The starting design was a 126-residue nanobody that sat with its CDR3 alongside a strand of its target, a nuclear transport factor 2 family protein. All structures and binding effects here are model predictions, and experiments might show otherwise.

Target sequence: MTTEDVLDHHLDAFTGQDLDECLADYTDDSVIITNMGTFRGLDEIEDLFAGLFEEFSQDGSTIELDQKEIEGEYAYIVWHGETPDNDYEFCTDTFVVEDGAITQQTFAGKVEPKA

Starting nanobody: EVQLVESGGGLVQPGGSLRLSCAASGRTDAINVMAWYRQAPGKGRELVAGIRSDGRTRYADSVKGRFTISRDNAKNTLYLQMNSLRPEDTAVYYCVANVREDNSYGDSELLLKNYWGQGTLVTVSS

Structure prediction before any mutation:
Amino acid sequence: MTTEDVLDHHLDAFTGQDLDECLADYTDDSVIITNMGTFRGLDEIEDLFAGLFEEFSQDGSTIELDQKEIEGEYAYIVWHGETPDNDYEFCTDTFVVEDGAITQQTFAGKVEPKA
Amino acid sequence: EVQLVESGGGLVQPGGSLRLSCAASGRTDAINVMAWYRQAPGKGRELVAGIRSDGRTRYADSVKGRFTISRDNAKNTLYLQMNSLRPEDTAVYYCVANVREDNSYGDSELLLKNYWGQGTLVTVSS
Repeated sequence: MTTEDVLDHHLDAFTGQDLDECLADYTDDSVIITNMGTFRGLDEIEDLFAGLFEEFSQDGSTIELDQKEIEGEYAYIVWHGETPDNDYEFCTDTFVVEDGAITQQTFAGKVEPKA
Repeated sequence: EVQLVESGGGLVQPGGSLRLSCAASGRTDAINVMAWYRQAPGKGRELVAGIRSDGRTRYADSVKGRFTISRDNAKNTLYLQMNSLRPEDTAVYYCVANVREDNSYGDSELLLKNYWGQGTLVTVSS
């Protein structure tokens, strides 16, 4: 599987709200570093995505992919979105893909609560 | 852009069966995933079952082996066959569709837009 294949599978799993397929892209050694905290291993990553799926399943929620770049083992995206709870005004992720899995990921986003 | 209308809810005894339907209209060519969610009185909404455009399905643990999701592409209709119903299955059941649109012209690609139906009530009681 190429880096792009893994990214595309990951985006499909997220848009389809399929937690099991989303987690299949990670291992117990994976780390997601964000501007809001760091998530290490499958248990913490599952908790992260379970919360995100709860938020993004809401009526009227949107995600738009603004940019996608692949360079060797690195994947990079820029996106924005909206839910009833938050405006995701500008978000970016970088993924490091090794042996068909996301081993490292960063996320940064300008997320504005609506309340 | 997408409109969803549920039907098939009603009153049924424990151990009984019901089949829910969801008719989709509008931009149905862009639907990526369809799903059933339910909301019991005083509780949050929960995923019951989902089906992707490629036919892959998934189920909540609480309904595995009892419920079957399916889709008739010719009729743009989603189904939920519910067998061995229990009182805890009592809820309003909602049809949900996720729209995804690819864009090859350098504009933003719509990865997710969710639409919800009005719901259909299922009551499981003696």

Numbering is sequential along each chain, with no antibody scheme. Binder residues E109, L111, L112 and N114 paired backbone to backbone with the target between G60 and L65. Nearby, binder R100 and R56 formed salt bridges with target D12 and E21, respectively, while framework Y37 and W116 rested against target S57 and D59.

The first candidate carried N32T in CDR1 and L110W in CDR3. Binder N32 had only grazed target T15 and G16, as L110 had target I63 and E64. With these mutations, the predicted association deteriorated sharply. The nanobody could not be placed reliably, and such faint original contacts don't explain why.

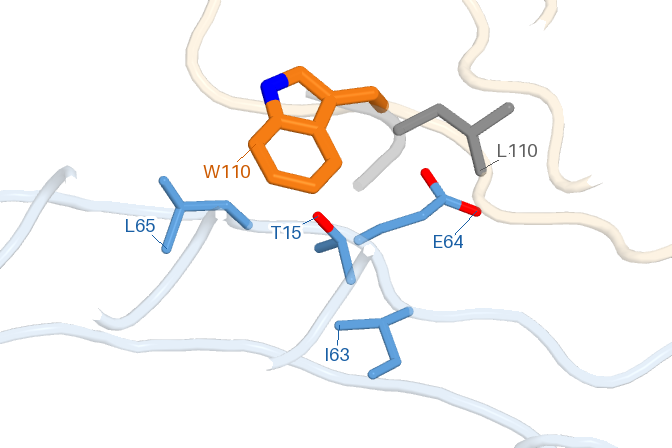
L110W overlaid on the earlier pose near target T15, I63, E64 and L65, with the old side chain gray, the new one orange and target residues blue. Throughout, dashed lines are the polar contacts of just the one model drawn; the description keeps to bonds found in a majority of the models.

Next came R56S and L112H. Binder R56 had paired with target E21, and L112 had lain against target T15 and S61 through I63. The affinity prediction was a steep decline from the working design. No dependable pose emerged; losing the salt bridge or making the leucine site more polar could each have contributed.

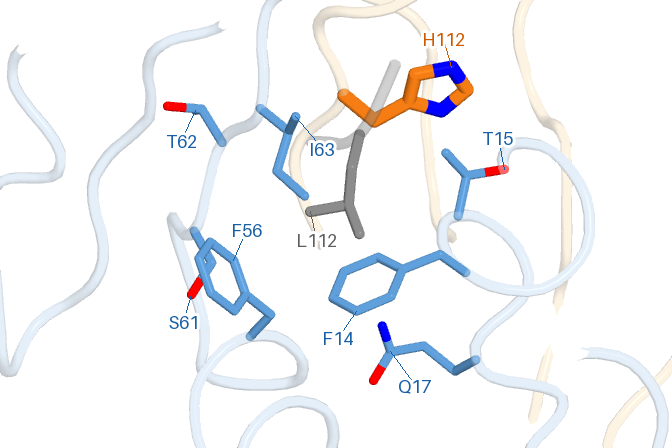
L112H overlaid on the earlier pose among target T15, F56, S61 and I63.

N32P and V33L changed CDR1, where N32 had brushed target T15 and G16 and V33 had leaned on G16. The pair appeared highly detrimental to modelled binding. The placement became uncertain, perhaps because proline constrained the loop or leucine crowded the target helix.

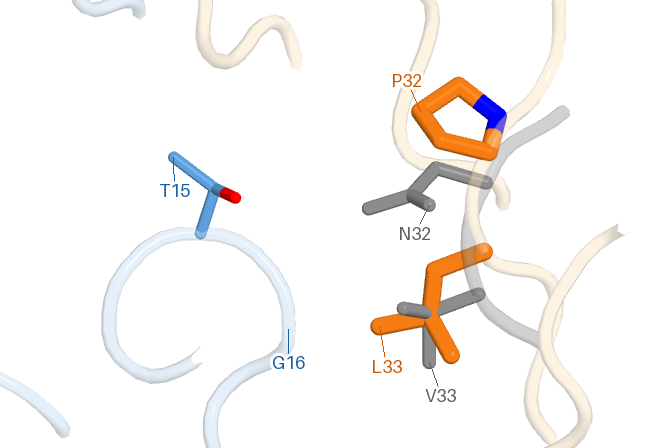
V33L and N32P beside target T15 and G16.

E101D and N114S shortened two CDR3 side chains. E101 had no lasting target contact, while N114 had hydrogen-bonded to the target backbone at F56, G60 and S61. Under these mutations, predicted binding was better, and the candidate became the working design. S114 kept those bonds and D101 still lacked a steady partner. Binder S108 switched its hydrogen bond from target D66 to E64, and W116 reached target Q58. Serine may have fitted more easily, but neither mutation was tested alone.

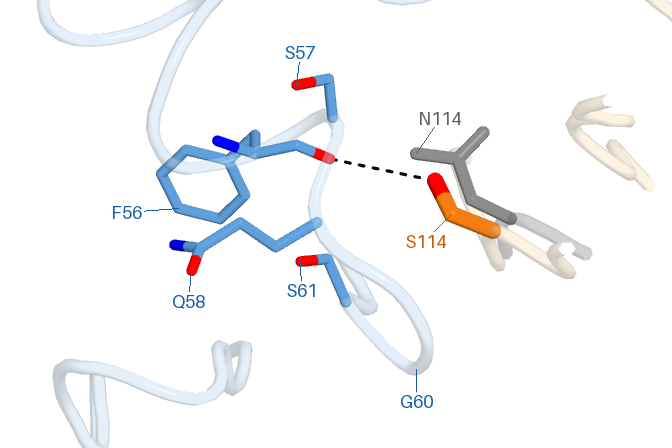
N114S near target F56, S57, G60 and S61.

R52T and L112F replaced a CDR2 arginine salt-bridged to target D12 and D18 and the leucine lying along target S61 through I63. With them, the modelled association seemed to weaken. F112 reached further, to target T15, Q17 and F56, but T52 held no steady contact. The extra packing probably did not repay the lost charge pairing.

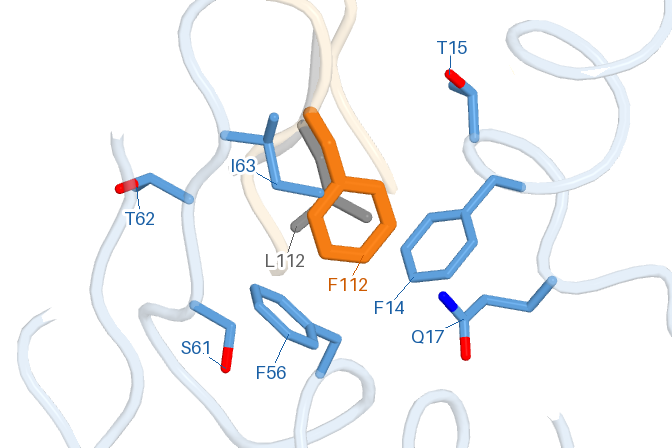
L112F among target T15, Q17, F56 and I63.

R52H and R58D altered the same arginine and another that had packed against target Q17 and D18 and bonded to the backbone of G16 and Q17. Expected affinity fell below that of the working design. H52 rested on target G16 without the salt bridges, and D58 put a negative charge near target D18. This acidic patch likely prefers positive partners.

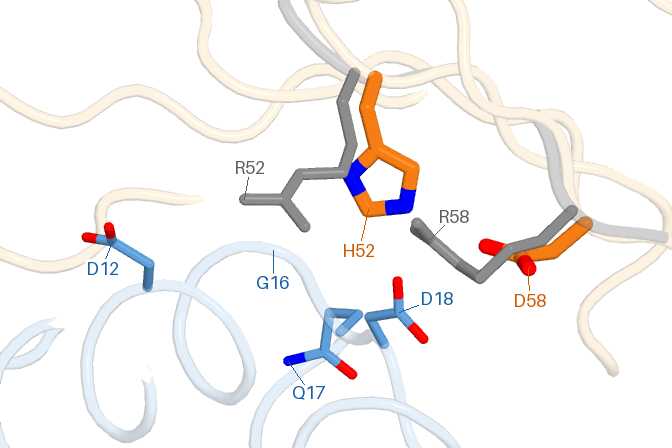
R58D and R52H facing target D12, G16, Q17 and D18.

E109Y and L112N changed residues whose backbones had paired with target L65 and I63, respectively. They appeared very damaging to predicted binding, leaving no trustworthy pose. Asparagine is close to leucine in size but polar, so it may have been a poor partner for target I63.

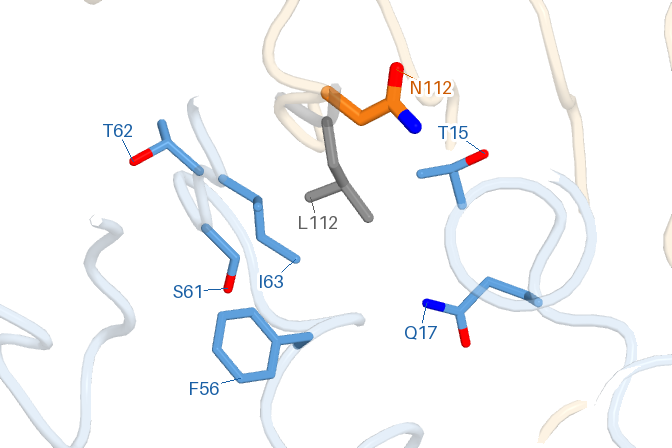
L112N overlaid on the earlier pose near target F56, S61, T62 and I63.

N32Y was combined with R100I. Binder N32 had been a marginal contact, whereas R100 had a salt bridge to target D12 and a hydrogen bond to T15. Under this pair, computed binding was far worse, with no convincing placement. Isoleucine can make neither of those side-chain interactions, a plausible cause, although the tyrosine could not be cleared.

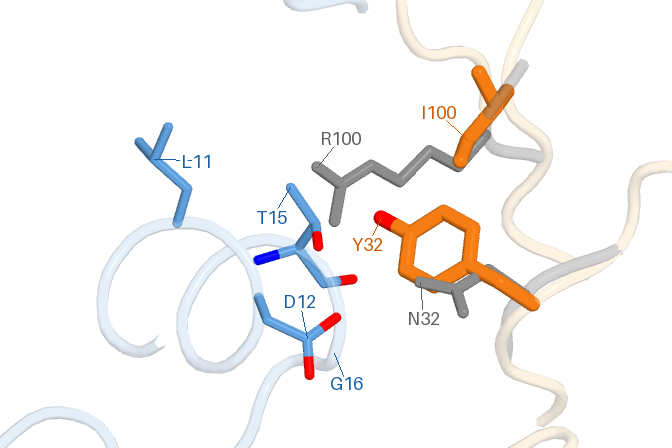
N32Y and R100I overlaid on the earlier pose by target L11, D12, T15 and G16.

E109K reversed the charge of the residue paired with target L65, while S114N restored asparagine beside target F56, G60 and S61. With both, the predicted association deteriorated greatly. K109 kept its backbone bond, but N114 lacked the one to target G60, and binder S108 swung back from target E64 to D66. Undoing the serine may have mattered, though these shifts hardly explain so large a drop.

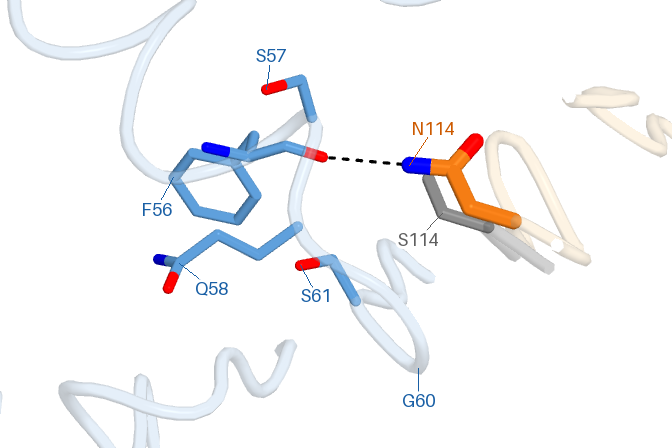
S114N beside target F56, S57, G60 and S61.

N32F and K113A replaced the asparagine skimming target T15 and G16 and a lysine resting on target T62. Predicted affinity improved over the working design, and both were carried forward. F32 packed against target D12, T15 and G16, while A113 made only faint contact. Binder L111 gained packing with target L11 and a backbone hydrogen bond to T15, but left L65. The ring plausibly covered the helix surface that glycine leaves open, though the alanine may also have helped.

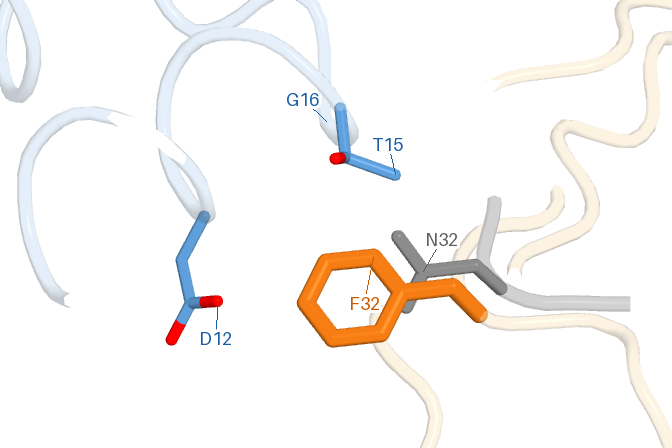
N32F against target D12, T15 and G16.

S108R and L112Q followed. Binder S108 had hydrogen-bonded to target E64, and L112 by then sat against target F56 and I63. The mutations appeared strongly detrimental to computed binding. Without a reliable pose, I can only suspect that glutamine suited those nonpolar neighbors poorly or that arginine was too bulky.

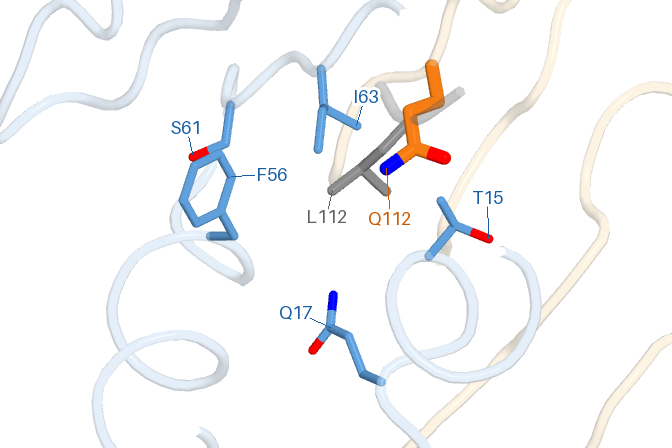
L112Q near target T15, Q17, F56 and I63.

D107H and E109V removed two binder acids: D107 had lightly touched target L65 and D66, and E109 had paired with the L65 backbone. Under these mutations, modelled binding was much worse. No clear pose was found. Valine can make the same backbone bonds as glutamate, so the earlier contacts offer little explanation.

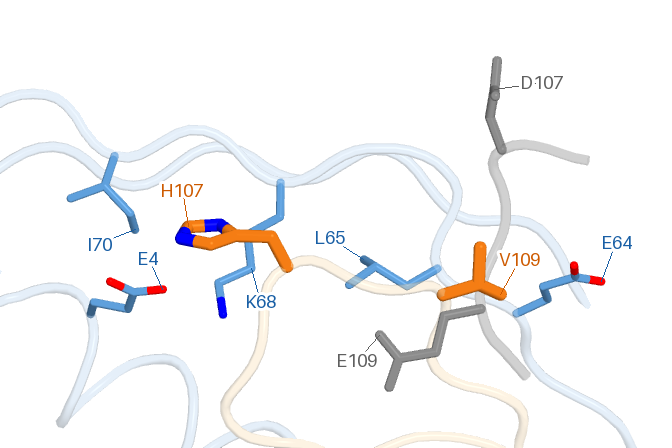
E109V and D107H with target E64, L65 and K68.

E109S and L112G trimmed the residues opposite target L65 and against target F56 and I63. With them, the predicted association weakened severely, and the binder's position was unresolved. Glycine removes the packing side chain and loosens the backbone, either of which could have undermined strand pairing.

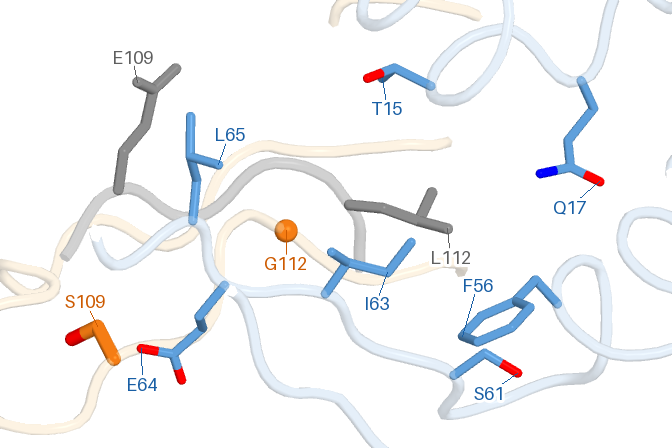
L112G and E109S overlaid on the earlier pose along target F56, I63, E64 and L65.

F32N took away the ring on target D12, T15 and G16, while E109K again placed lysine opposite target L65. The affinity forecast was a large decline from the working design. K109 retained its backbone bond, but N32 merely brushed target T15, and binder N98 and L111 lost their hydrogen bonds to it. That suggested a loosened grip on the helix, without isolating the cause.

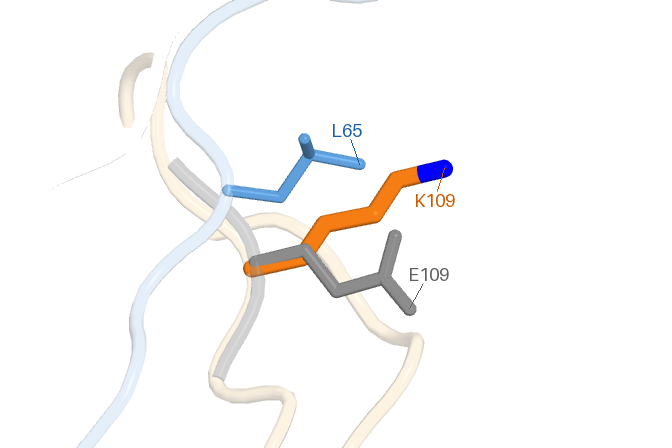
E109K next to target L65.

R58Q and N98S were tried together. Binder R58 had a salt bridge to target D18 and bonds to the G16 and Q17 backbone, and N98 had bonded to the target T15 backbone. The pair appeared detrimental to predicted binding. Both replacements made only glancing contact, probably for lack of reach, and binder F32 and V33 lost packing with target D12 and G16, respectively.

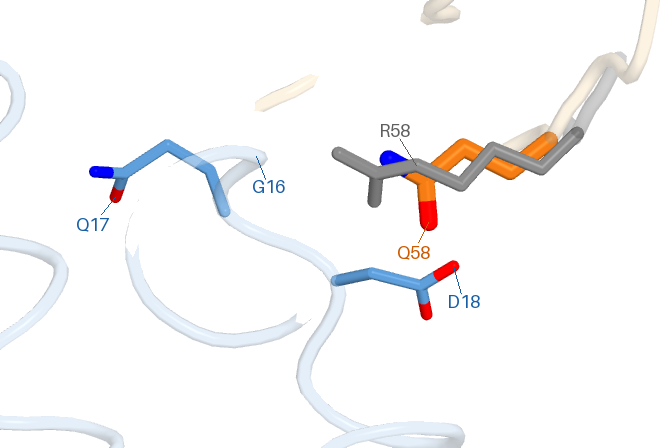
R58Q beside target G16, Q17 and D18.

R58Q was then paired with A113N, changing that same arginine and an alanine that had scarcely met target S61 and T62. Under these mutations, expected binding was worse. Q58 bonded to the target Q17 backbone and N113 lay against target T62, but the D18 salt bridge and the same CDR1 packing were gone. The repeated pattern pointed toward loss of the arginine as the likely cost.

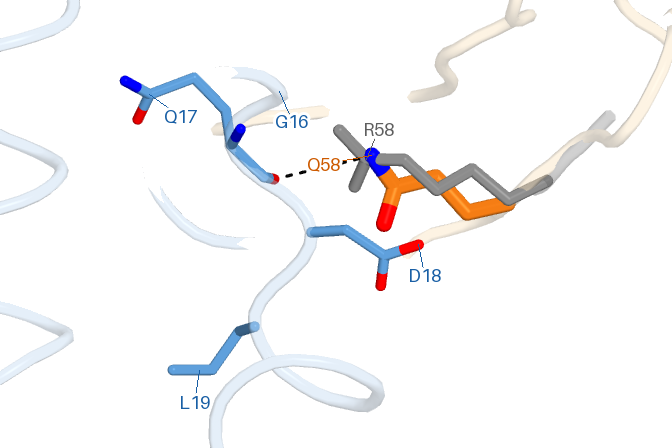
R58Q with target G16, Q17, D18 and L19.

S108T and E109K changed the serine bonded to target E64 and the glutamate paired with target L65. With these, the modelled association seemed to improve, and both joined the working design. T108 packed against target E64 and hydrogen-bonded to D66, K109 kept the backbone pairing, and binder R100 regained a bond to target T15. Threonine's extra methyl group and preference for strands may have helped. Lysine might suit the acidic surroundings, but it showed no salt bridge and had also appeared in two much poorer candidates.

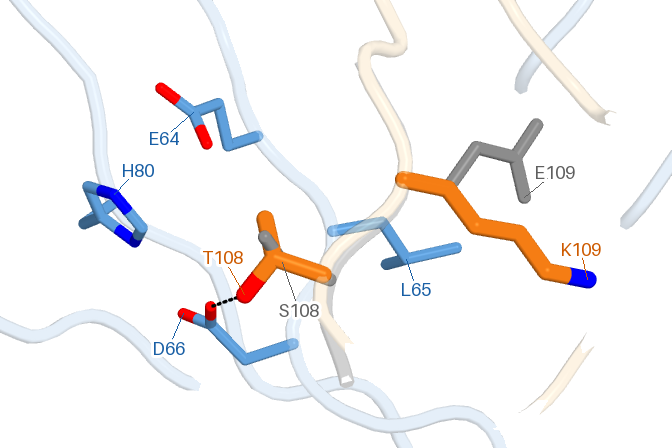
S108T and E109K near target E64, L65, D66 and H80.

V99T and D102Y altered CDR3 residues that had no persistent contact with the target. They appeared severely detrimental to predicted binding, and no pose could be trusted. Direct contacts don't account for this; the mutations may have disturbed the loop's own shape.

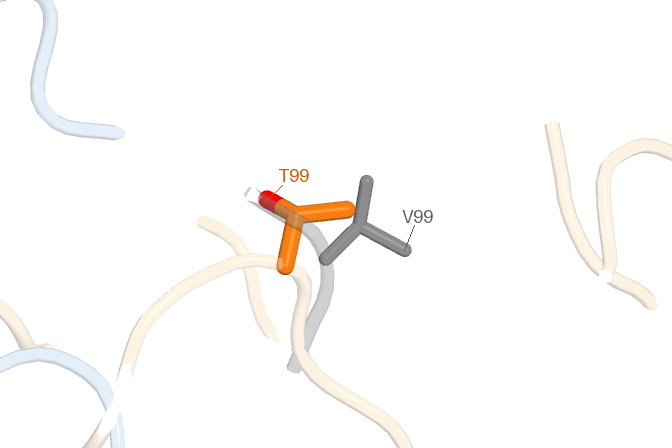
V99T overlaid on the earlier pose, with no target residue close enough to draw.

The best design overall was the candidate that added S108T and E109K to N32F, E101D, K113A and N114S. It was predicted to bind far better than the starting nanobody, with a confidently modelled interface.

Final sequence: EVQLVESGGGLVQPGGSLRLSCAASGRTDAIFVMAWYRQAPGKGRELVAGIRSDGRTRYADSVKGRFTISRDNAKNTLYLQMNSLRPEDTAVYYCVANVRDDNSYGDTKLLLASYWGQGTLVTVSS

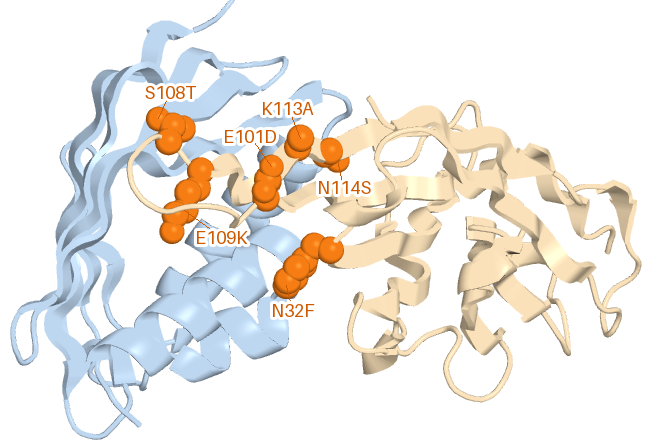
The final complex, with the target pale blue, the binder pale orange and side chains that differ from the start as orange spheres.

For this target, the predictions favor a CDR3 that pairs its backbone with target G60 through L65, using binder positions 109, 111, 112 and 114. Leucines at 111 and 112 supply nonpolar packing against target L11, F56 and I63. Small hydroxyl side chains are favored at 108 and 114, with lysine at 109 and alanine at 113 accepted in this combination. Framework R45 and W116 extend the interface around target E54, S57 and D59.

Around target D12 through D18, the predictions favor phenylalanine at binder 32 and valine at 33 for packing, asparagine at 98 for a hydrogen bond, and arginines at 52, 58 and 100 to meet the acids. They argue against removing those positive charges, placing an acid beside target D18, or putting a polar residue or glycine at binder 112. Since mutations always came in pairs, each preference is an inference, and even CDR3 positions without steady target contacts should not be assumed free to change.